Target, an FAD:protein FMN transferase from Myxococcota (possibly a single domain): MAAAAPLPPRIRRTLELVYGVPGVTAARVWQWHNCVAVGVRPSSACAPAELLGRVEAAVSGLREADETWDFGLLDA

Starting antibody Fv: VH: EVQLVQSGAEVKKPGSSVKVSCKASGGTFSDSAFSWVRQAPGQGLEWMGGISPMLDTINYAQKFQGRVTITADESTSTAYMELSSLRSEDTAVYYCARRTYDEDNGMFTKPSWGQGTLVTVSS VL: NFMLTQPHSVSESPGKTVTISCTRSSGNIGYTNVYWYQQRPGSAPTTVIYRNDQRPSGVPDRFSGSIDSSSNSASLTISGLKTEDEADYYCQSDDSGIFTGVFGGGTKLTVL

Predicted starting complex, target first:
């Protein structure tokens, strides 16, 4: 049995903050150059737009100069 | 497949401490979240605390704050729970439970439970 | 801090449907992750529902979970009851998303 490789530190840190937002049931983060994309799946009780706003707020402290951060929904 | 194997039953005297281990196989240890839950005879499940290497956090239930210490050793893939100043009411089965992040679908796995460790506190 | 309230016991006949409720005292349950555990006497708990309504592999599709934000409750529904379903059932609501949180008091299901 082979062990999976650990997530890169910045992706891990971003996921930690995203999963701390109530209503997030799944989350993925992609990073390349100066771009970060965050995808989340809301619980059935959450309004998606409100959740995305809270997710963006939760990770705002990680944002570096000249970065583009995109937030969206994962497919169900 | 994730497997959790806990250390064996213990008999302890009041005022002493116990340290229960939970060895994990399968998955990536650093992407896991562990909880410790106990069940006194004839009673329900009671959450004691948990450790998330992914969030770099440790959380304790208020009832156990100051008496419980939860740690993890990545090199041996083992989580630990130590309960100090034992009393007779601490007699219980102690369980560990684990979830692991699956980056393919962005979800944590279902909780997997260890087999339980009976700790008996008697004089 | 919050509490999860479950009925102490429920019973129903084989082949019928039972619903076990789990009501949260404060905070919106819809923003949490709810788990349901089955425990037979002398055994460790097993997960029958995770993340509100997800069924693990090997759990029959007659088990389902749901959330009702208006009553601030979660429900475990078991249809086509079998005698093997007789067990204790616990709900858990997890605010952190990392498997930390409060358990309900448990419900003894009797299949008559």
């Amino acid at each position: 049995m082979a062990a999976a490789a650990p997530l890169p530190p910045r992706i891990r840190r971003t996921l930690e903050l995203v999963y701390g937002v109530p209503g997030v049931t799944a989350a993925r983060v992609w990073q390349w150059h100066n771009c970060v994309a965050v995808g989340v799946r809301p619980s059935s009780a959450c309004a998606p737009a409100e959740l995305l706003g809270r997710v963006e707020a939760a990770v705002s402290g990680l944002r570096e100069a000249d970065e583009t951060w995109d937030f969206g929904l994962l497919d169900a | 497949e994730v497997q959790l194997v806990q250390s064996g039953a213990e008999v302890k005297k009041p005022g002493s401490s116990v340290k229960v281990s939970c060895k994990a196989s399968g998955g990536t240890f650093s992407d896991s979240a562990f909880s410790w839950v106990r069940q006194a005879p004839g009673q329900g499940l009671e959450w004691m605390g948990g450790i998330s290497p992914m969030l770099d956090t440790i959380n304790y239930a208020q009832k156990f704050q100051g008496r419980v210490t939860i740690t993890a050793d990545e090199s041996t893939s083992t989580a630990y729970m130590e309960l100090s100043s034992l009393r007779s009411e601490d007699t219980a089965v102690y369980y560990c439970a684990r979830r692991t992040y699956d980056e393919d679908n962005g979800m944590f796995t279902k909780p997997s439970w260890g087999q339980g460790t009976l700790v008996t506190v008697s004089s | 801090n919050f509490m999860l309230t479950q009925p102490h016991s429920v019973s129903e006949s084989p082949g019928k449907t039972v619903t076990i409720s789990c009501t949260r005292s404060s905070g919106n349950i819809g923003y949490t992750n709810v788990y349901w555990y089955q425990q037979r006497p002398g055994s460790a708990p097993t997960t029958v529902i995770y993340r509100n309504d997800q069924r693990p592999s090997g759990v029959p599709d007659r088990f389902s979970g749901s959330i009702d934000s208006s009553s601030n409750s979660a429900s475990l529904t078991i249809s086509g009851l079998k005698t093997e379903d007789e067990a204790d059932y616990y709900c858990q609501s997890d605010d952190s998303g990392i498997f930390t949180g409060v358990f309900g008091g448990g419900t003894k299901l009797t299949v008559l």

Binder residues are marked HC (heavy chain) or LC (light chain); unmarked residues belong to the target. Numbering is sequential along each chain. The site spanned a helix (Arg12, Leu15, Glu16, Tyr19), a strand (Thr25 to Arg28) and neighbouring loops. CDR-H2 met the helix, CDR-H3 bridged helix and strand, and CDR-L1 lay against the loops around Gly23 and Cys46. All structures and outcomes were computed predictions, untested by experiment.

## Mutant 1: HC Met54Val

In CDR-H2 of the starting design, HC Met54 rested against Leu15. Set against that design, the mutant showed far superior predicted binding and became the current lead. Valine only grazed Leu7 and Arg12, but HC Ser30 gained packing against Pro6. The shorter side chain may have let the heavy chain seat better.

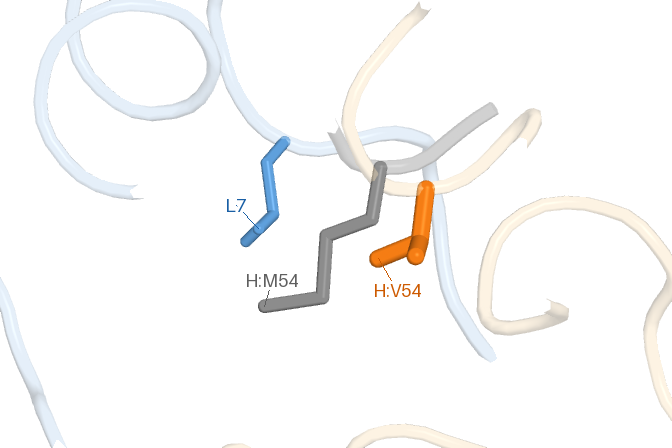
HC Met54Val near Leu7, with the old binder overlaid on the new pose (old side chain gray, new orange, target residues blue). Dashes in these pictures mark polar contacts in a single prediction; the discussion ignores those that don't recur across predictions.

## Mutant 2: HC Ser30Val

HC Ser30, in CDR-H1, lay against Pro6. In the mutant, predicted binding was weaker than in the current lead. Valine still touched Pro6, so the contacts did not explain the loss.

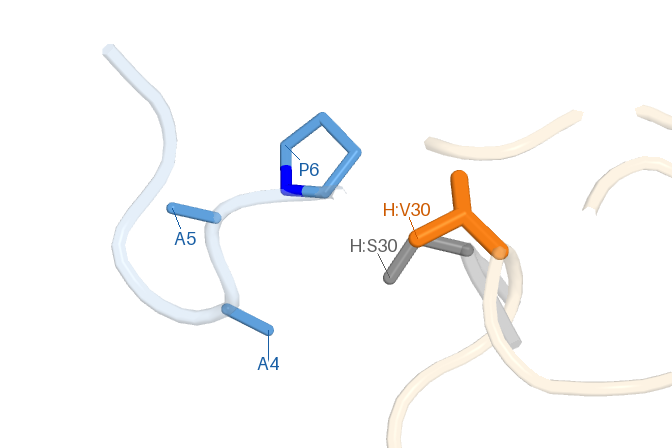
HC Ser30Val with Ala4, Ala5 and Pro6.

## Mutant 3: HC Phe108Met, LC Tyr31Phe

HC Phe108 (CDR-H3) contacted Tyr19, while LC Tyr31 (CDR-L1) touched Gly23, Ala45 and Cys46 and shared a backbone hydrogen bond with Gly23. This mutant was predicted to bind far worse.

The pose shifted. HC Met108 kept the Tyr19 contact and added a backbone hydrogen bond to it, but LC Phe31 lost Gly23. CDR-H1 rearranged, gaining hydrogen bonds to Leu7 and Arg12, while CDR-H2 lost packing against Leu15 and Glu16. Either aromatic residue may have helped hold the original orientation.

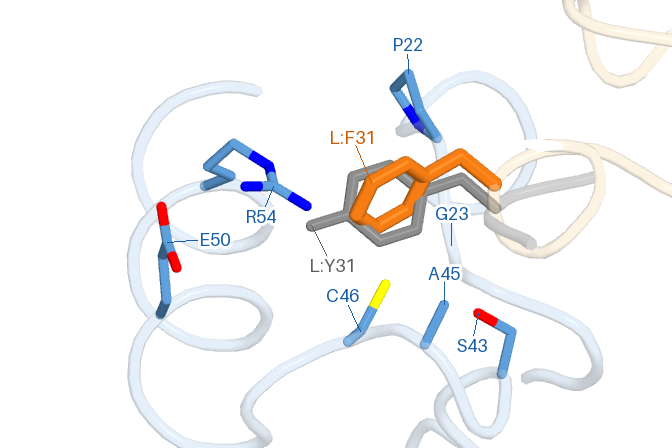
LC Tyr31Phe with Pro22, Gly23, Ala45 and Cys46.

## Mutant 4: HC Ser30Asp, HC Leu55Met

HC Ser30 touched Pro6, and HC Leu55 (CDR-H2) lay across Leu15 and Glu16. Compared with the current lead, modelled binding was far inferior. No reliable pose emerged, and the pair alone could not show whether the added charge or the more flexible side chain was responsible.

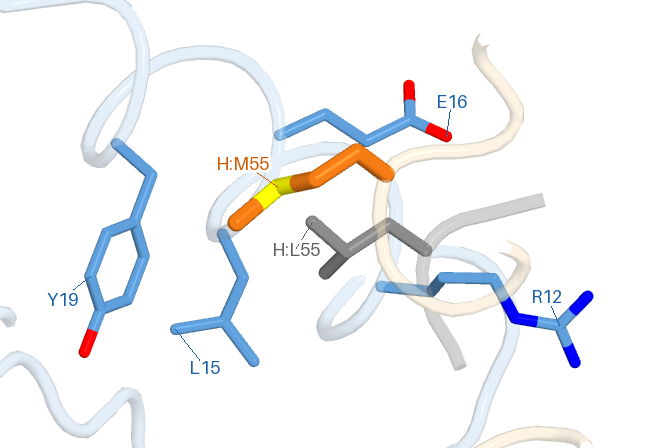
HC Leu55Met with Arg12, Leu15, Glu16 and Tyr19.

## Mutant 5: HC Met107Asp, LC Ser96Phe

HC Met107 (CDR-H3) rested on Ala26 and Arg41, and LC Ser96 (CDR-L3) brushed Tyr19 and Gly20. The predicted interaction was much weaker, and its geometry uncertain. A carboxylate in place of nonpolar packing, or a ring too bulky for its space, could have been the cause.

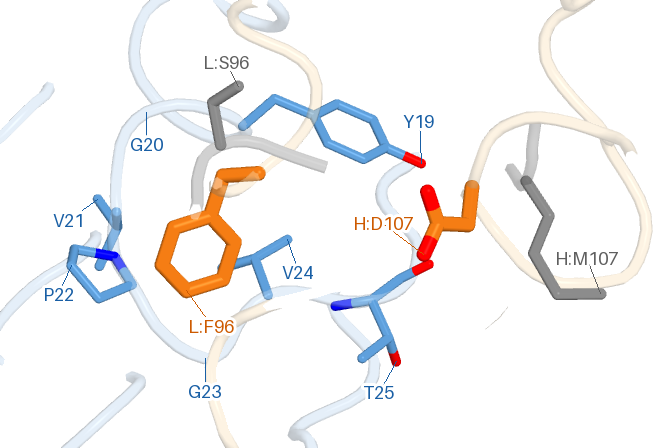
HC Met107Asp and LC Ser96Phe overlaid on the earlier pose, with Tyr19 to Thr25.

## Mutant 6: HC Asp31Asn

HC Asp31, in CDR-H1, had no persistent target contact. The mutant was predicted to bind about as well as the current lead and was not retained. HC Asn31 grazed Ala4, and HC Thr28 settled against it, but these peripheral contacts apparently added little.

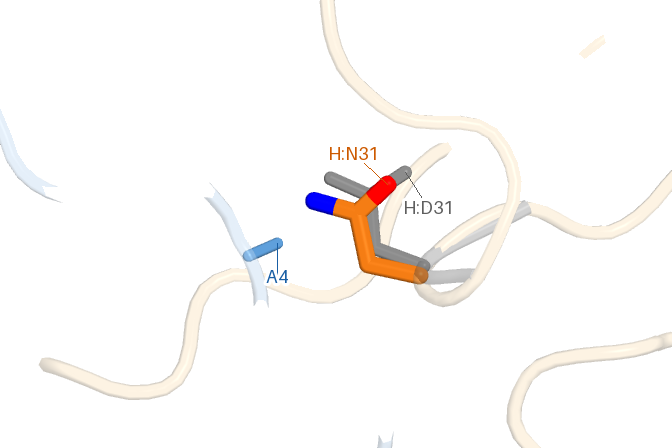
HC Asp31Asn with Ala4.

## Mutant 7: LC Arg51Tyr

LC Arg51, in CDR-L2, did not consistently touch the target. Predicted binding was indistinguishable from that of the current lead, which was kept. Tyrosine just reached Thr25, suggesting that neither charge nor ring mattered much here.

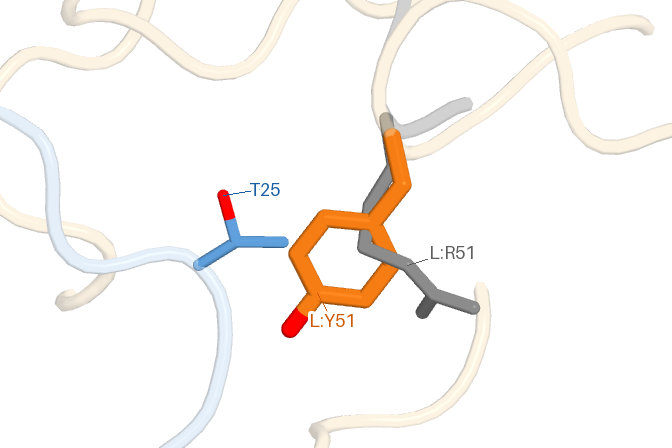
LC Arg51Tyr with Thr25.

## Mutant 8: HC Leu55Asp, LC Gly97Glu

HC Leu55 contacted Leu15 and Glu16, while LC Gly97 (CDR-L3) skimmed Tyr19. In the mutant, computed binding was far weaker, with no dependable pose. Aspartate would plausibly suit neither nonpolar Leu15 nor acidic Glu16, although the light-chain mutation may also have contributed.

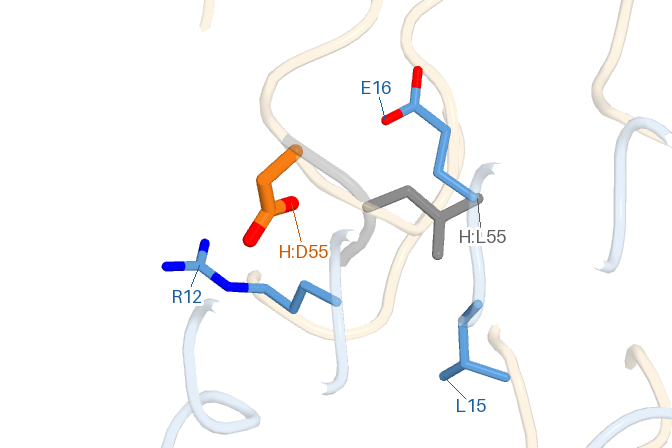
HC Leu55Asp overlaid on the earlier pose, with Arg12, Leu15 and Glu16.

## Mutant 9: HC Val54Ile

HC Val54 lightly touched Leu7 and Arg12. The mutant was predicted to bind worse. Isoleucine grazed only Arg12, and HC Ser30 lost Pro6. That contact had also been absent with methionine, supporting the inference that side chains larger than valine hindered seating.

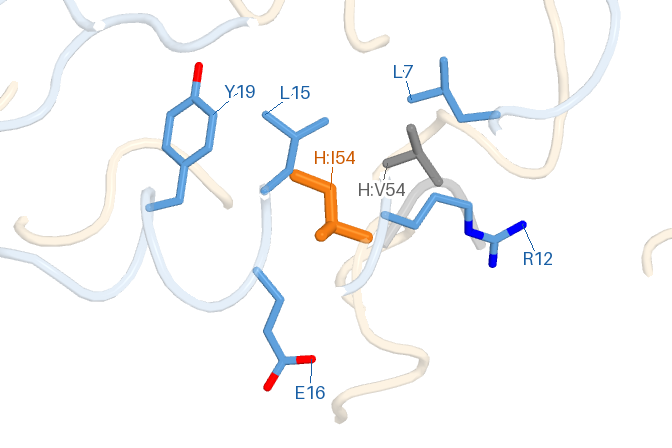
HC Val54Ile with Leu7, Arg12 and Leu15.

## Mutant 10: HC Asp56Gly

HC Asp56, in CDR-H2, made marginal contact with Arg12. Set against the current lead, the mutant showed similar predicted binding and was not carried forward. Glycine made no lasting contact, suggesting that any attraction between the opposite charges had been dispensable.

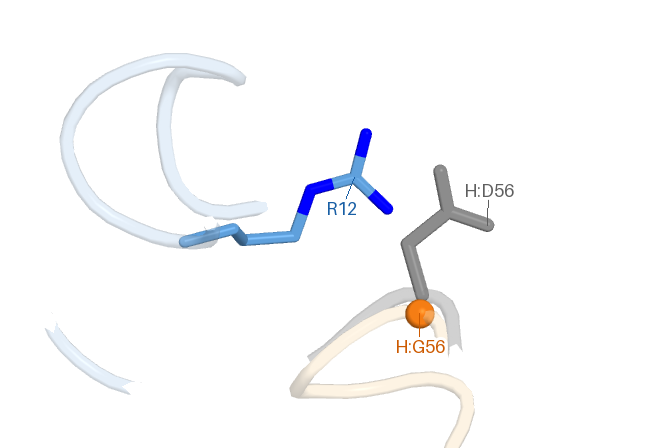
HC Asp56Gly with Arg12.

## Mutant 11: HC Ser30Gly, HC Asp104Glu

HC Ser30 lay against Pro6, and the backbone of HC Asp104 (CDR-H3) hydrogen-bonded to Arg28. The modelled interaction was much weaker, and the binder could not be placed reliably. Glycine may have removed useful packing, or the longer glutamate may have disturbed CDR-H3.

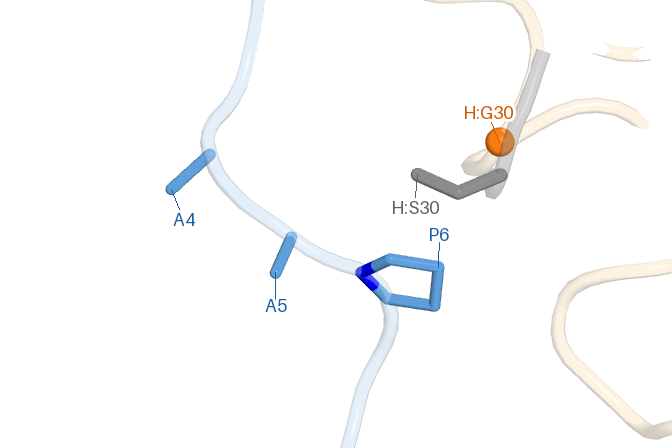
HC Ser30Gly with Ala4, Ala5 and Pro6.

## Mutant 12: HC Ser30Tyr, HC Gly106Tyr

HC Ser30 touched Pro6, while HC Gly106 (CDR-H3) made backbone hydrogen bonds with Tyr19 and Ala27. This mutant was predicted to bind far worse and had no well-defined pose. The close backbone approach at HC Gly106 probably left little room for a ring, but the two mutations were not separated.

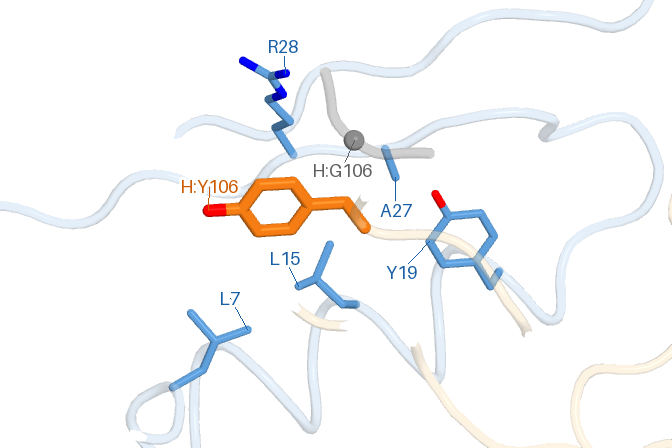
HC Gly106Tyr with Tyr19, Ala27 and Arg28.

## Mutant 13: HC Thr57Arg, HC Tyr101Val

HC Thr57 contacted Glu16. HC Tyr101 (CDR-H3) lay against Leu7 and Leu15 and hydrogen-bonded to the Ala27 backbone. Relative to the current lead, predicted binding was far inferior, and the pose was unresolved. Valine lacks tyrosine's reach and hydroxyl, a likely cost, though arginine's bulk could also have interfered.

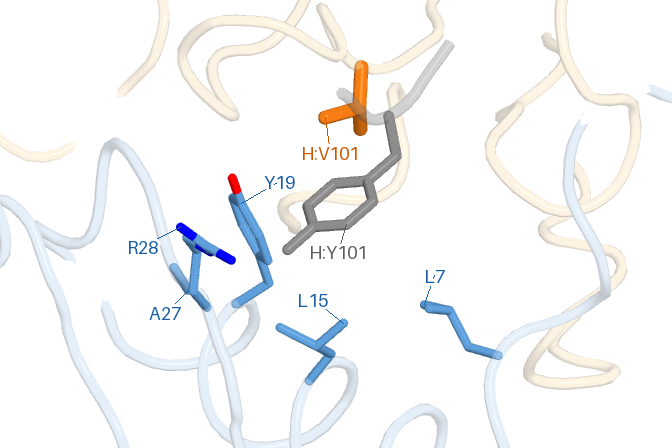
HC Tyr101Val overlaid on the earlier pose, with Leu7, Leu15 and Ala27.

## Mutant 14: HC Tyr101Ser, LC Tyr31Arg

HC Tyr101 linked Leu7, Leu15 and Ala27, and LC Tyr31 engaged Gly23, Ala45 and Cys46. In the mutant, computed binding was far weaker, and contacts could not be assigned. A small polar residue and a charged one probably matched these largely nonpolar patches poorly, although neither effect was isolated.

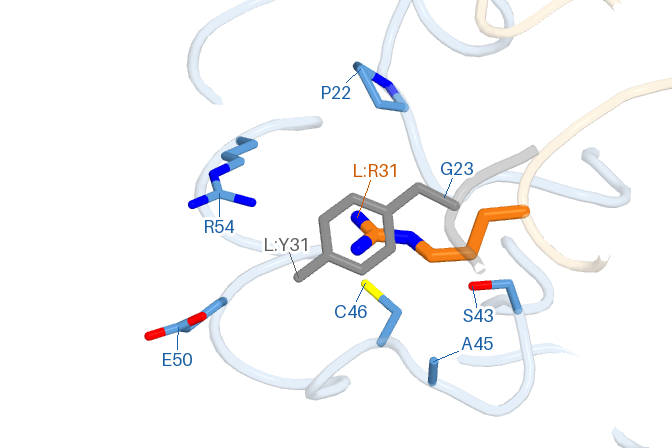
LC Tyr31Arg with Pro22, Gly23, Ala45 and Cys46.

## Mutant 15: HC Ser30Asp

HC Ser30, the partner of Pro6, was this time changed to aspartate alone. The mutant was predicted to bind far worse, with no reliable pose. This mutation could therefore account for mutant 4, leaving the effect of HC Leu55Met unknown. Stripping water from a carboxylate beside proline may have been too costly.

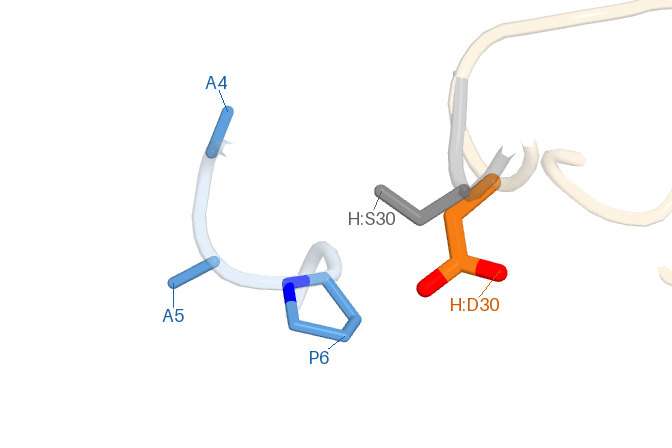
HC Ser30Asp with Ala4, Ala5 and Pro6.

## Mutant 16: LC Thr32Tyr

LC Thr32, in CDR-L1, had no stable target contact. Set against the current lead, the mutant showed superior predicted binding and replaced it, keeping HC Met54Val. The new tyrosine lay against Pro22. Aromatic rings pair well with proline, which likely explained the gain.

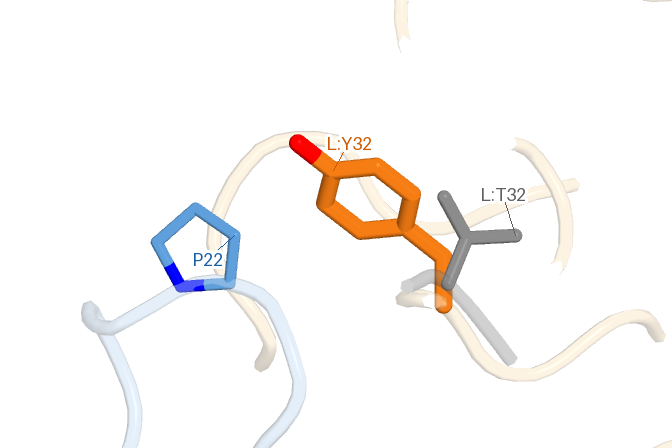
LC Thr32Tyr with Pro22.

## Mutant 17: HC Pro53Leu, HC Glu103Gln

HC Pro53 (CDR-H2) brushed Arg12, and the backbone of HC Glu103 (CDR-H3) hydrogen-bonded to Arg28. In the mutant, predicted binding was stronger than in the current lead, and both mutations were carried forward.

HC Leu53 still only brushed Arg12. HC Gln103 kept the Arg28 bond, packed against Leu7 and hydrogen-bonded to the Ala5 backbone. HC Thr28 gained a hydrogen bond to the Ala4 backbone, while LC Ile98 lost its packing against Tyr19. Unlike glutamate, glutamine can donate a hydrogen bond to a backbone carbonyl, which may have helped, but neither mutation was tested alone.

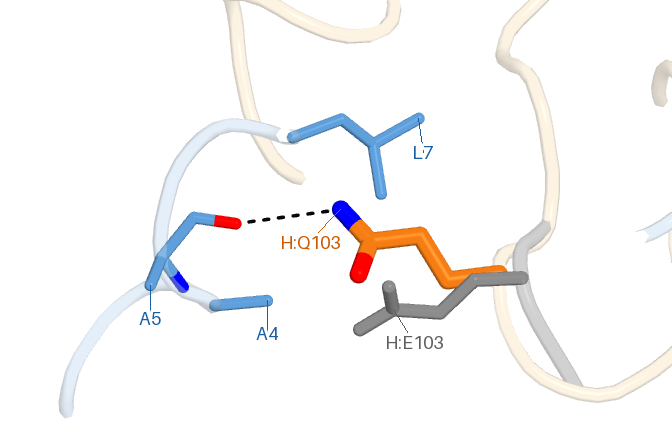
HC Glu103Gln with Ala4, Ala5 and Leu7.

## Mutant 18: LC Ser96Lys

LC Ser96 lightly touched Tyr19 and Gly20. The mutant was predicted to bind about the same and was not retained. Lysine made no consistent contact, perhaps because it turned toward solvent.

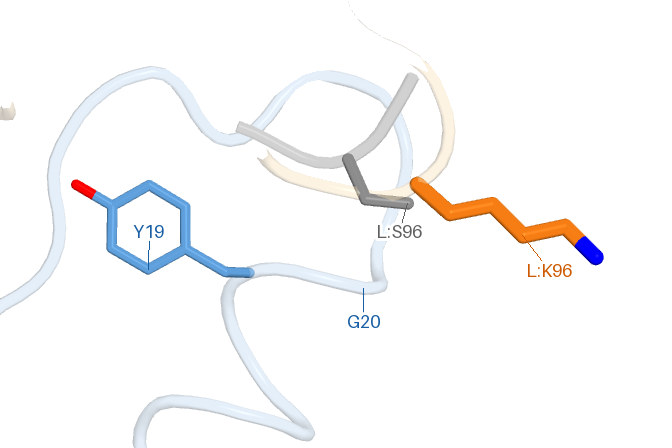
LC Ser96Lys with Tyr19 and Gly20.

## Final design and site preferences

The best design combined HC Pro53Leu, HC Met54Val, HC Glu103Gln and LC Thr32Tyr. It was predicted to bind far better than the starting Fv, through a confidently modelled interface.

Final sequence: VH: EVQLVQSGAEVKKPGSSVKVSCKASGGTFSDSAFSWVRQAPGQGLEWMGGISLVLDTINYAQKFQGRVTITADESTSTAYMELSSLRSEDTAVYYCARRTYDQDNGMFTKPSWGQGTLVTVSS VL: NFMLTQPHSVSESPGKTVTISCTRSSGNIGYYNVYWYQQRPGSAPTTVIYRNDQRPSGVPDRFSGSIDSSSNSASLTISGLKTEDEADYYCQSDDSGIFTGVFGGGTKLTVL

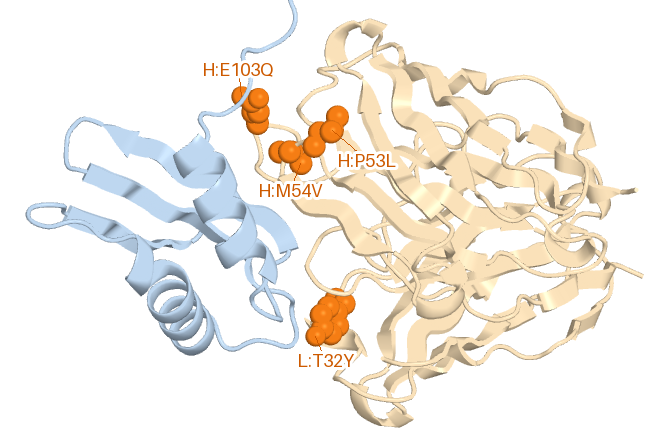
The final complex, with the target pale blue, the binder pale orange and side chains differing from the start as orange spheres.

The predictions favored a CDR-H3 core held by backbone hydrogen bonds from HC Gln103 and HC Asp104 to Arg28, and from HC Gly106 to Tyr19 and Ala27. Around it lay aromatic and nonpolar side chains: HC Tyr101 on Leu7 and Leu15, HC Leu55 and HC Phe108 on the helix, HC Met107 on Ala26, and LC Tyr31 between Gly23 and Cys46. Replacing these side chains accompanied large predicted losses, though always in double mutants.

Single mutants supported compact valine at HC 54, small neutral serine at HC 30, and tyrosine at LC 32 facing Pro22. HC Leu53 and HC Gln103 were favored as a pair, while HC 31, HC 56, LC 51 and LC 96 each tolerated a substitution without benefit. The predictions argued against aspartate or valine at HC 30 and extra bulk at HC 54 and, less directly, against removing interface aromatics, enlarging HC Gly106 or placing charges on nonpolar patches.